# Shaping a nanobody against a Knr4/Smi1-like protein

A glutamate sits on a helix among leucines, placing a negative charge beside a nonpolar patch. It belongs to the target, a Knr4/Smi1-like domain-containing protein from Alteromonadales, possibly represented here by a single domain.

Target sequence: METMNLYQSFVEKFAQSTATASISELESVESTLKAELPGSYKNFIASFGATHNPTLLDVTVETDSDLSDLNEFVQVSNFVKFNEMYWSGGMPRTVYAFATDCSGNAFCFELSSDIGEVFLYDTDFNELESLELTFDQLLGEYLSLVGV

Starting nanobody (VHH): EVQLQASGGGFVQPGGSLRLSCAASGYSFRGLTMGWFRQAPGKEREFVSAILGFSGGKTYYADSVKGRFTISRDNSKNTVYLQMNSLRAEDTATYYCAPGVYLDGEWQTSFYDYWGQGTQVTVSS

Modelled complex:
Amino acid sequence: METMNLYQSFVEKFAQSTATASISELESVESTLKAELPGSYKNFIASFGATHNPTLLDVTVETDSDLSDLNEFVQVSNFVKFNEMYWSGGMPRTVYAFATDCSGNAFCFELSSDIGEVFLYDTDFNELESLELTFDQLLGEYLSLVGV
Amino acid sequence: EVQLQASGGGFVQPGGSLRLSCAASGYSFRGLTMGWFRQAPGKEREFVSAILGFSGGKTYYADSVKGRFTISRDNSKNTVYLQMNSLRAEDTATYYCAPGVYLDGEWQTSFYDYWGQGTQVTVSS
């Protein structure tokens, strides 16, 4: 399974710790949000947990990348409460955060879609932009940065 | 529906030049690492060149094509190019474009299943 090899490679290169989660915990988040999480994200989290990836900052700086560092996935047990904090702080309620960079900007999916298109919410400027990548593609781009 | 289409191949004499194009409809690859690959009859598909999506457009080449081939991208046209100069008989192959991931010293395309039709390059006197 090529997608699982992608996830395993990402975890091997970047993850230093993880908060485990089950598929049933993810389904509870979906019920609460009244939304479907992307299948790719659910597969990743169910297999590897919500990982903490602190070395990605160094990688993005060393390669002069335009990507923000995917520093930490939001813990599934705190997912809804975490998002209520960001929504109250100005994040559009059309998206929800699944991870943050080291500065607290949020990687987001759209509530109305399960295809896994990734957006970045910049908390300093209150701006939301599409990265024009799916979840799987985003992980692949970090691996390609290291591979150089 | 996503379709990647390589084009610009043809018949050329040794020492000649060709420019290949790779375009997609219904799919943005502006943020993706993209590559050119080639396959001669009876051989495995091999890496030719890649251009990164998010690292200032950094480029990589197989040793066999360094100095002769140049990869580039035009994100306004959602298109990747391969300029092939100083062509040799051993460059004869079907050329393909695809997104890829660099992993453990290899360019891998198996993570994304976006192969389209290739374009034939034939170098012969």
């Amino acid at each position: 399974m090529e997608t699982m090899n992608l996830y395993q490679s990402f975890v091997e290169k970047f993850a230093q710790s993880t908060a485990t989660a089950s598929i049933s915990e993810l389904e509870s988040v979906e019920s609460t949000l009244k939304a479907e999480l992307p299948g790719s994200y659910k597969n990743f989290i169910a297999s590897f947990g919500a990982t903490h990836n602190p070395t990605l900052l160094d990688v993005t700086v060393e390669t002069d990348s335009d990507l923000s560092d995917l520093n930490e996935f939001v813990q599934v047990s705190n997912f809804v409460k975490f998002n209520e904090m960001y929504w109250s702080g100005g994040m559009p309620r059309t998206v929800y955060a699944f991870a943050t960079d080291c500065s607290g900007n949020a990687f987001c999916f759209e509530l109305s879609s399960d295809i896994g298109e990734v957006f970045l919410y910049d908390t300093d400027f209150n701006e939301l932009e599409s990265l024009e990548l799916t979840f799987d593609q985003l992980l692949g781009e970090y691996l390609s940065l290291v591979g150089v | 529906e996503v379709q990647l289409q390589a084009s610009g191949g043809g018949f050329v004499q040794p020492g000649g030049s060709l420019r290949l194009s790779c375009a997609a409809s219904g799919y943005s690859f502006r943020g993706l690492t993209m590559g050119w690959f080639r396959q001669a009859p009876g051989k495995e598909r091999e890496f030719v060149s890649a251009i990164l999506g998010f690292s200032g457009g950094k480029t990589y080449y197989a040793d066999s094509v360094k100095g002769r081939f140049t990869i580039s991208r035009d994100n306004s046209k959602n298109t990747v190019y391969l300029q092939m100069n100083s062509l040799r008989a051993e460059d004869t192959a079907t050329y393909y474009c695809a997104p890829g991931v660099y992993l453990d010293g290899e360019w891998q395309t198996s993570f994304y299943d976006y192969w389209g039709q290739g374009t034939q390059v034939t170098v012969s006197s």

All structures and outcomes here come from calculation, and none from measurement. Numbering runs sequentially along each chain, without an antibody scheme. Every substitution is in the binder, and each trial is built on and compared with the best design so far.

## F54G/F111T

What follows from replacing phenylalanines in CDR2 and CDR3? A large predicted loss, with no reliable bound structure. F54 originally lies against target D66, L67 and L133, while F111 touches target E2 and L6. The smaller replacements probably leave nonpolar surface uncovered, though their effects cannot be separated.

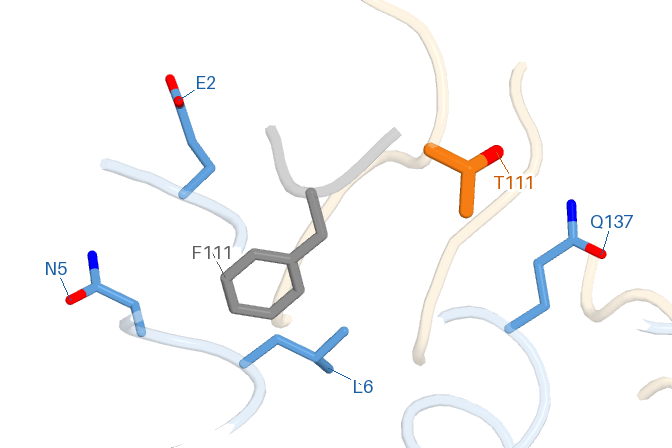
F111T overlaid on the earlier pose near target E2 and L6, with the old side chain gray, the new one orange and target residues blue. Each close-up shows one of several predicted models, with close polar atoms joined by dashes; the text goes by what most predictions agree on, which may be fewer bonds.

## F54L/V101Q

How does leucine in CDR2 fare alongside glutamine in CDR3? The modelled interface deteriorates sharply, and the binder's placement becomes uncertain. Leucine keeps position 54 nonpolar but shortens its reach. Glutamine puts a polar amide where V101 meets target G140 and L143, plausibly a poor match.

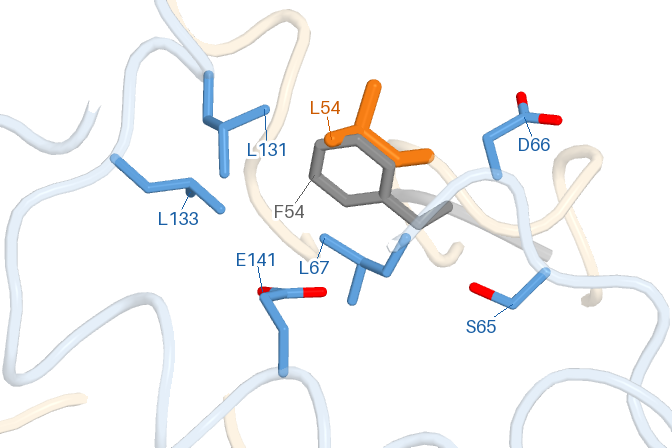
F54L with target D66, L67 and L133.

## R30Y/Y112T

What if CDR1 gains a tyrosine and CDR3 loses one? The pair is predicted to be deleterious, and no dependable pose emerges. Tyrosine cannot reproduce R30's salt bridge with target E132, and threonine offers less surface than Y112 presents to target Q137. Either could matter.

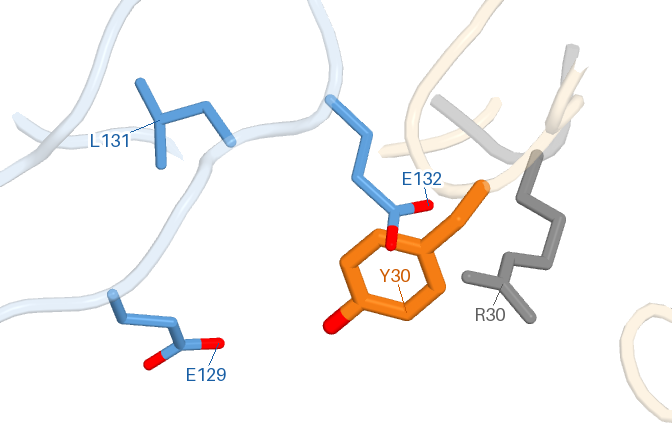
R30Y with target E129, L131 and E132.

## R30K/L52E

What do lysine in CDR1 and glutamate in CDR2 do? The variant is much less likely to bind, by the model, which cannot place it confidently. Lysine retains the charge that pairs with target E132, whereas glutamate brings a charge to L52's nonpolar contact with target V148. L52E is thus the likelier culprit on chemical grounds alone.

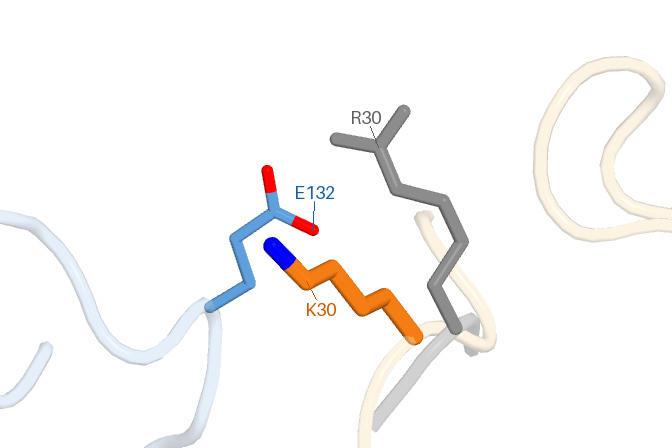
R30K overlaid on the earlier pose beside target E132.

## Y102Q/L103G

How does changing these CDR3 neighbours turn out? It brings a large predicted loss and an unresolved binding mode. Y102 rests on target G147 and hydrogen-bonds through its backbone to target S144, while L103 only grazes target S9. Glycine may loosen the loop, or glutamine may fit poorly.

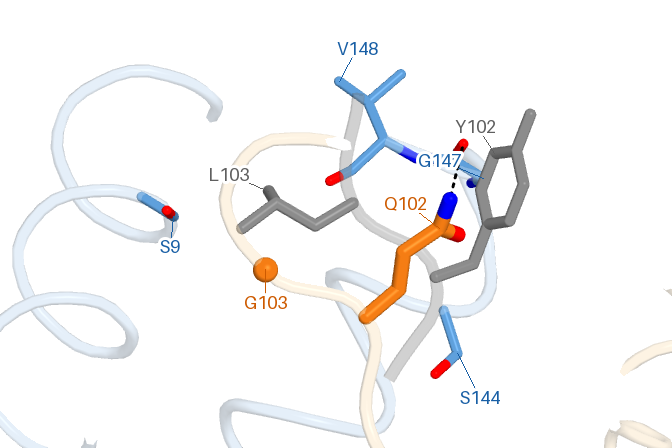
Y102Q/L103G with target S9, S144, G147 and V148.

## T33Q/Y114N

What comes of amide side chains at these CDR1 and CDR3 positions? The modelled interface deteriorates greatly, leaving no trustworthy pose. T33 hydrogen-bonds to target E141 through both backbone and side chain, a close arrangement that longer glutamine may disrupt. Y114 scarcely reaches target Q137, but could support the loop.

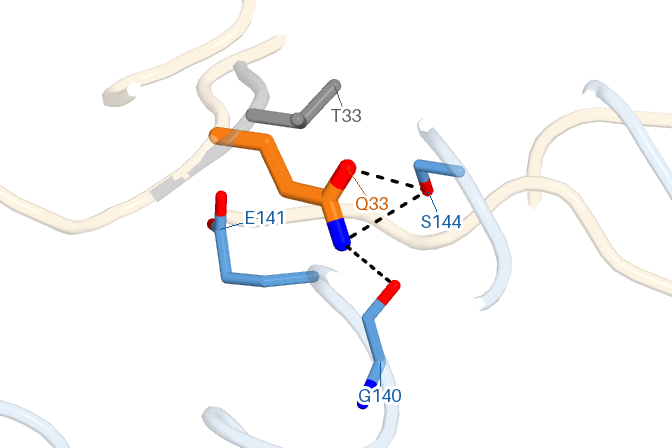
T33Q with target G140, E141 and S144.

## Y102N/S110N

What happens with a pair of asparagines in CDR3? The modelled interface improves, and this becomes the best design so far. N102 keeps the backbone bond to target S144 and the contact with G147, and also nestles against S144 and V148. N110 has no lasting contact, where serine brushed target E2. A snugger fit at 102 is plausible but not isolated.

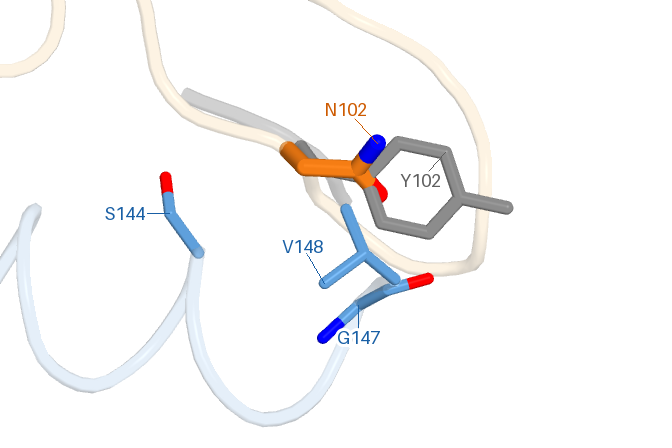
Y102N with target S144, G147 and V148.

## F54R/N110W

How do arginine in CDR2 and tryptophan in CDR3 perform? They give a predicted gain, and both are carried forward. R54 keeps the backbone pairing with target D66 and the contact with L67. It adds a salt bridge to D66, hydrogen bonds to S65 and the L131 backbone, and contact with E141. Its long, positively tipped chain suits this mixture of acidic and nonpolar groups.

W110 spreads its broad ring across target M1, L6, D136, Q137 and G140, which asparagine left untouched. Binder S55 also gains a hydrogen bond to the target T63 backbone. These additions apparently outweigh the lost contacts of binder S28, F111 and Y112 with target E132, L6 and Q137, respectively. Neither substitution can claim sole credit.

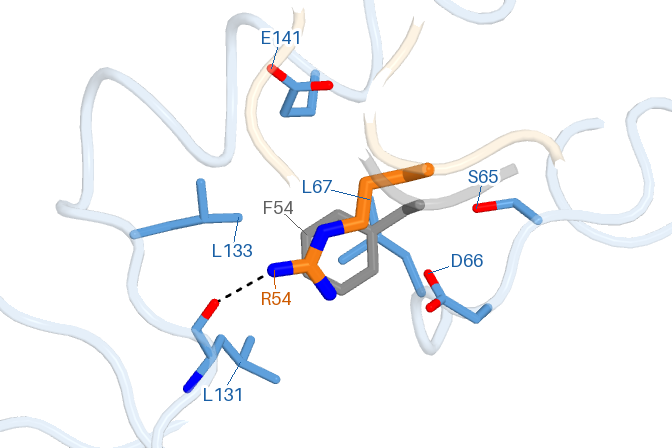
F54R with target S65, D66, L67, L131 and E141.

## G31T

What does adding a side chain here in CDR1 do? It is predicted to be deleterious. Glycine hardly meets target E141, whereas threonine touches target E132 and L133 and hydrogen-bonds to the E132 backbone. The added contacts do not explain the loss; perhaps the loop needs glycine's conformational freedom.

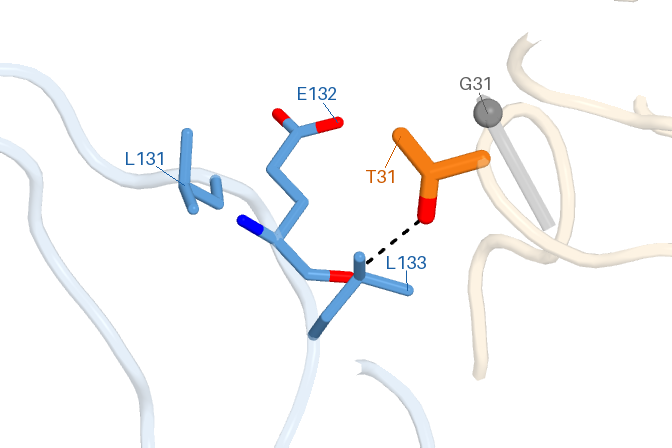
G31T with target L131, E132 and L133.

## L32R/N102E

What results from charges in CDR1 and CDR3? A large predicted loss, without a credible docked structure. Arginine replaces L32's nonpolar fit against target L133 and Q137. Glutamate brings a negative charge near target S144 and G147, where no positive partner is apparent. Both may be costly to bury.

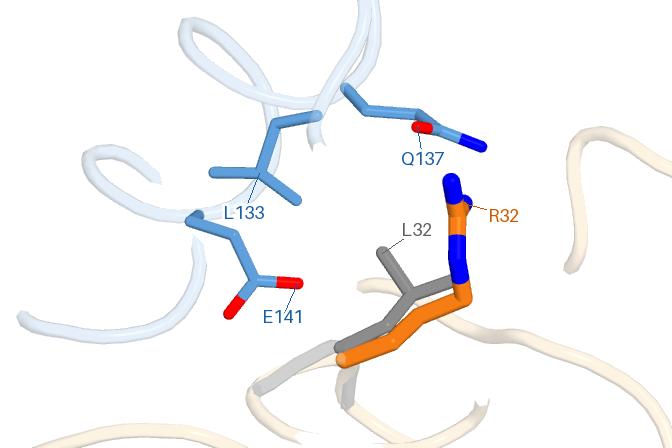
L32R overlaid on the earlier pose near target L133, Q137 and E141.

## T33Y/R54S

How does enlarging a CDR1 residue while shrinking one in CDR2 work out? Binding becomes far less likely, by the model, and the pose is uncertain. Tyrosine may crowd target E141, which T33 hydrogen-bonds, and serine cannot supply R54's salt bridge to target D66 or its reach.

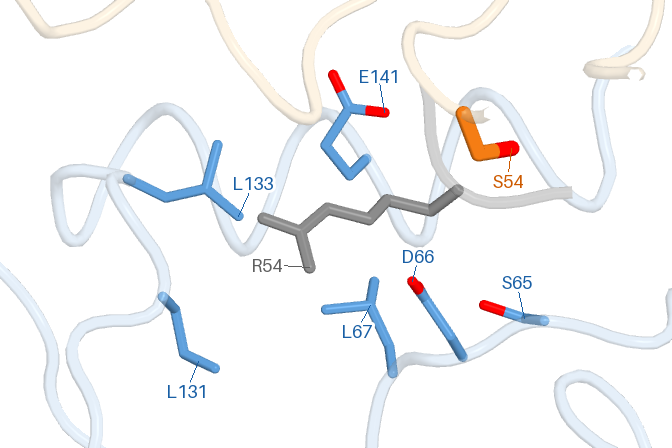
R54S overlaid on the earlier pose near target D66, L67 and L131.

## N102Y/Q108E

What if tyrosine returns to CDR3 along with a glutamate? The pair is predicted to be neutral and is not kept. Y102 preserves asparagine's contacts with target S144 and G147. E108 leans more fully on target M1, which binder L103 leaves, and binder L52 and R54 gain some packing. Unless these effects offset one another, asparagine has little advantage over tyrosine here.

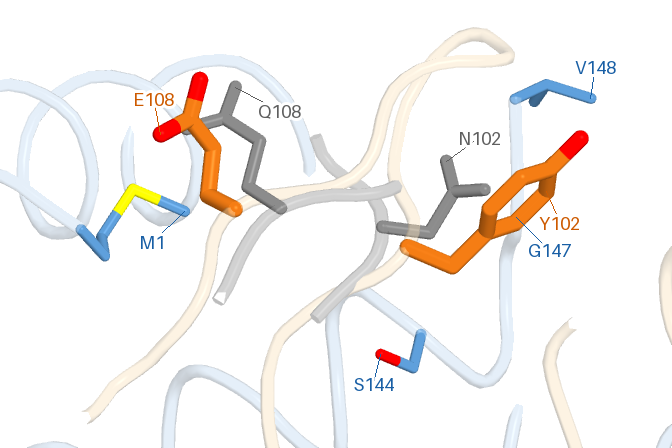
N102Y/Q108E with target M1, S144, G147 and V148.

## N102A

What about alanine alone at this CDR3 position? It is predicted to be beneficial, making a new best design so far. The backbone bond to target S144 survives, so it needs no polar side chain. A102 sits against S144 and G147, while binder L52 gains contact with target S144 and L145, and binder L103 with target N5. The small methyl group may let the loops settle closer.

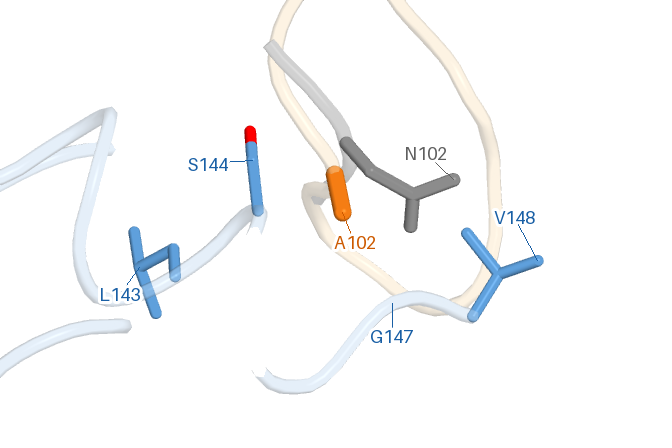
N102A with target L143, S144, G147 and V148.

## G31T/V101Y

How does the CDR1 threonine fare with a tyrosine in CDR3? The modelled interface deteriorates markedly. T31 again meets target E132 and L133. Y101 keeps valine's contact with target G140 but trades M1 for L6. Farther away, binder R54 loses its salt bridge to target D66 and its bond to S65, and binder S55 loses its bond to target T63. The added bulk may shift the binder enough to disturb CDR2.

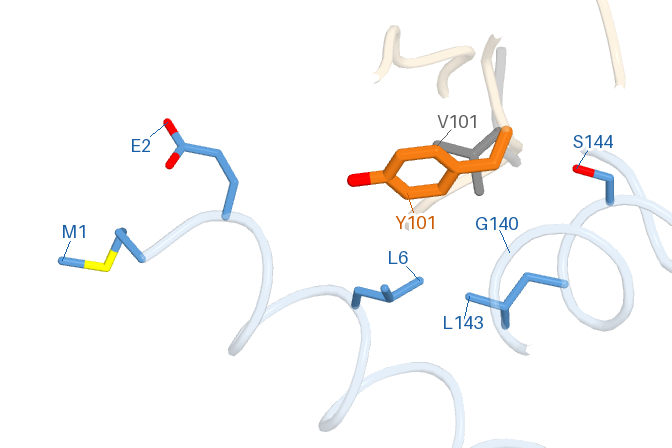
V101Y with target M1, L6, G140 and L143.

## L103Q/Y114T

What is the effect of smaller or more polar residues at these CDR3 positions? A predicted loss. Q103 stays against target N5 and hydrogen-bonds to its backbone, but gives up leucine's contact with target M1. Binder D104 also loses its bond to N5, so the new bond may be a poor trade. Position 114 has no persistent target contact either way, and any effect there is probably indirect.

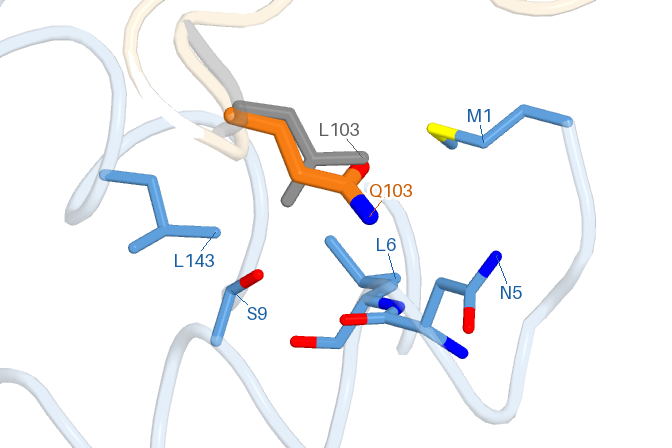
L103Q with target M1, N5, L6 and S9.

## G100A/V101Y

What does enlarging adjacent CDR3 residues do? The variant is less likely to bind, by the model. Like glycine, A100 only skims the target near S144. Y101 adds target L6 to valine's contacts with M1 and G140, and framework Y60 bonds to the target S144 backbone. However, binder L103 loses target M1 and binder D104 loses its bond to N5. Again, a ring at 101 may displace other contacts, though it is never tested alone.

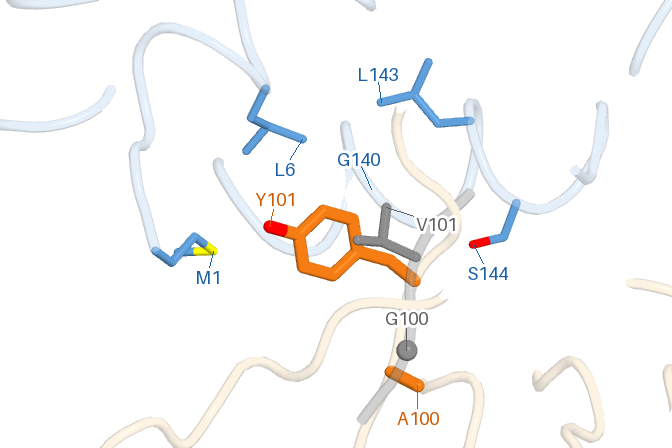
G100A/V101Y with target M1, L6, G140 and S144.

## What the target wants

The overall best design carries F54R/Y102A/S110W relative to the start. It shows a large predicted gain and a confidently modelled interface.

Final sequence: EVQLQASGGGFVQPGGSLRLSCAASGYSFRGLTMGWFRQAPGKEREFVSAILGRSGGKTYYADSVKGRFTISRDNSKNTVYLQMNSLRAEDTATYYCAPGVALDGEWQTWFYDYWGQGTQVTVSS

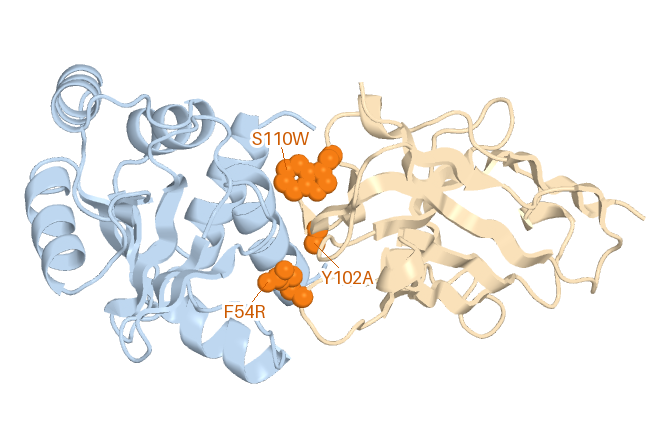
The final complex, with the target pale blue, the binder pale orange and side chains that differ from the start as orange spheres.

The predictions favor a long, positive side chain at binder position 54 for target D66, together with a broad aromatic at 110 over target M1, L6 and the Q137 helix. At 102 they favor alanine, with its backbone bonded to target S144.

They also favor keeping binder R30 for target E132, compact T33 for target E141, and nonpolar L32, L52, V101 and L103 for the surrounding surface. These preferences are less certain because they come from paired substitutions.

The changes to avoid, by the model, are threonine at 31 and, more tentatively, bulk at 33 or 101, charge at 32, 52 or 102, and short side chains at 54. A new contact appears useful only when the rest of the interface can accommodate it.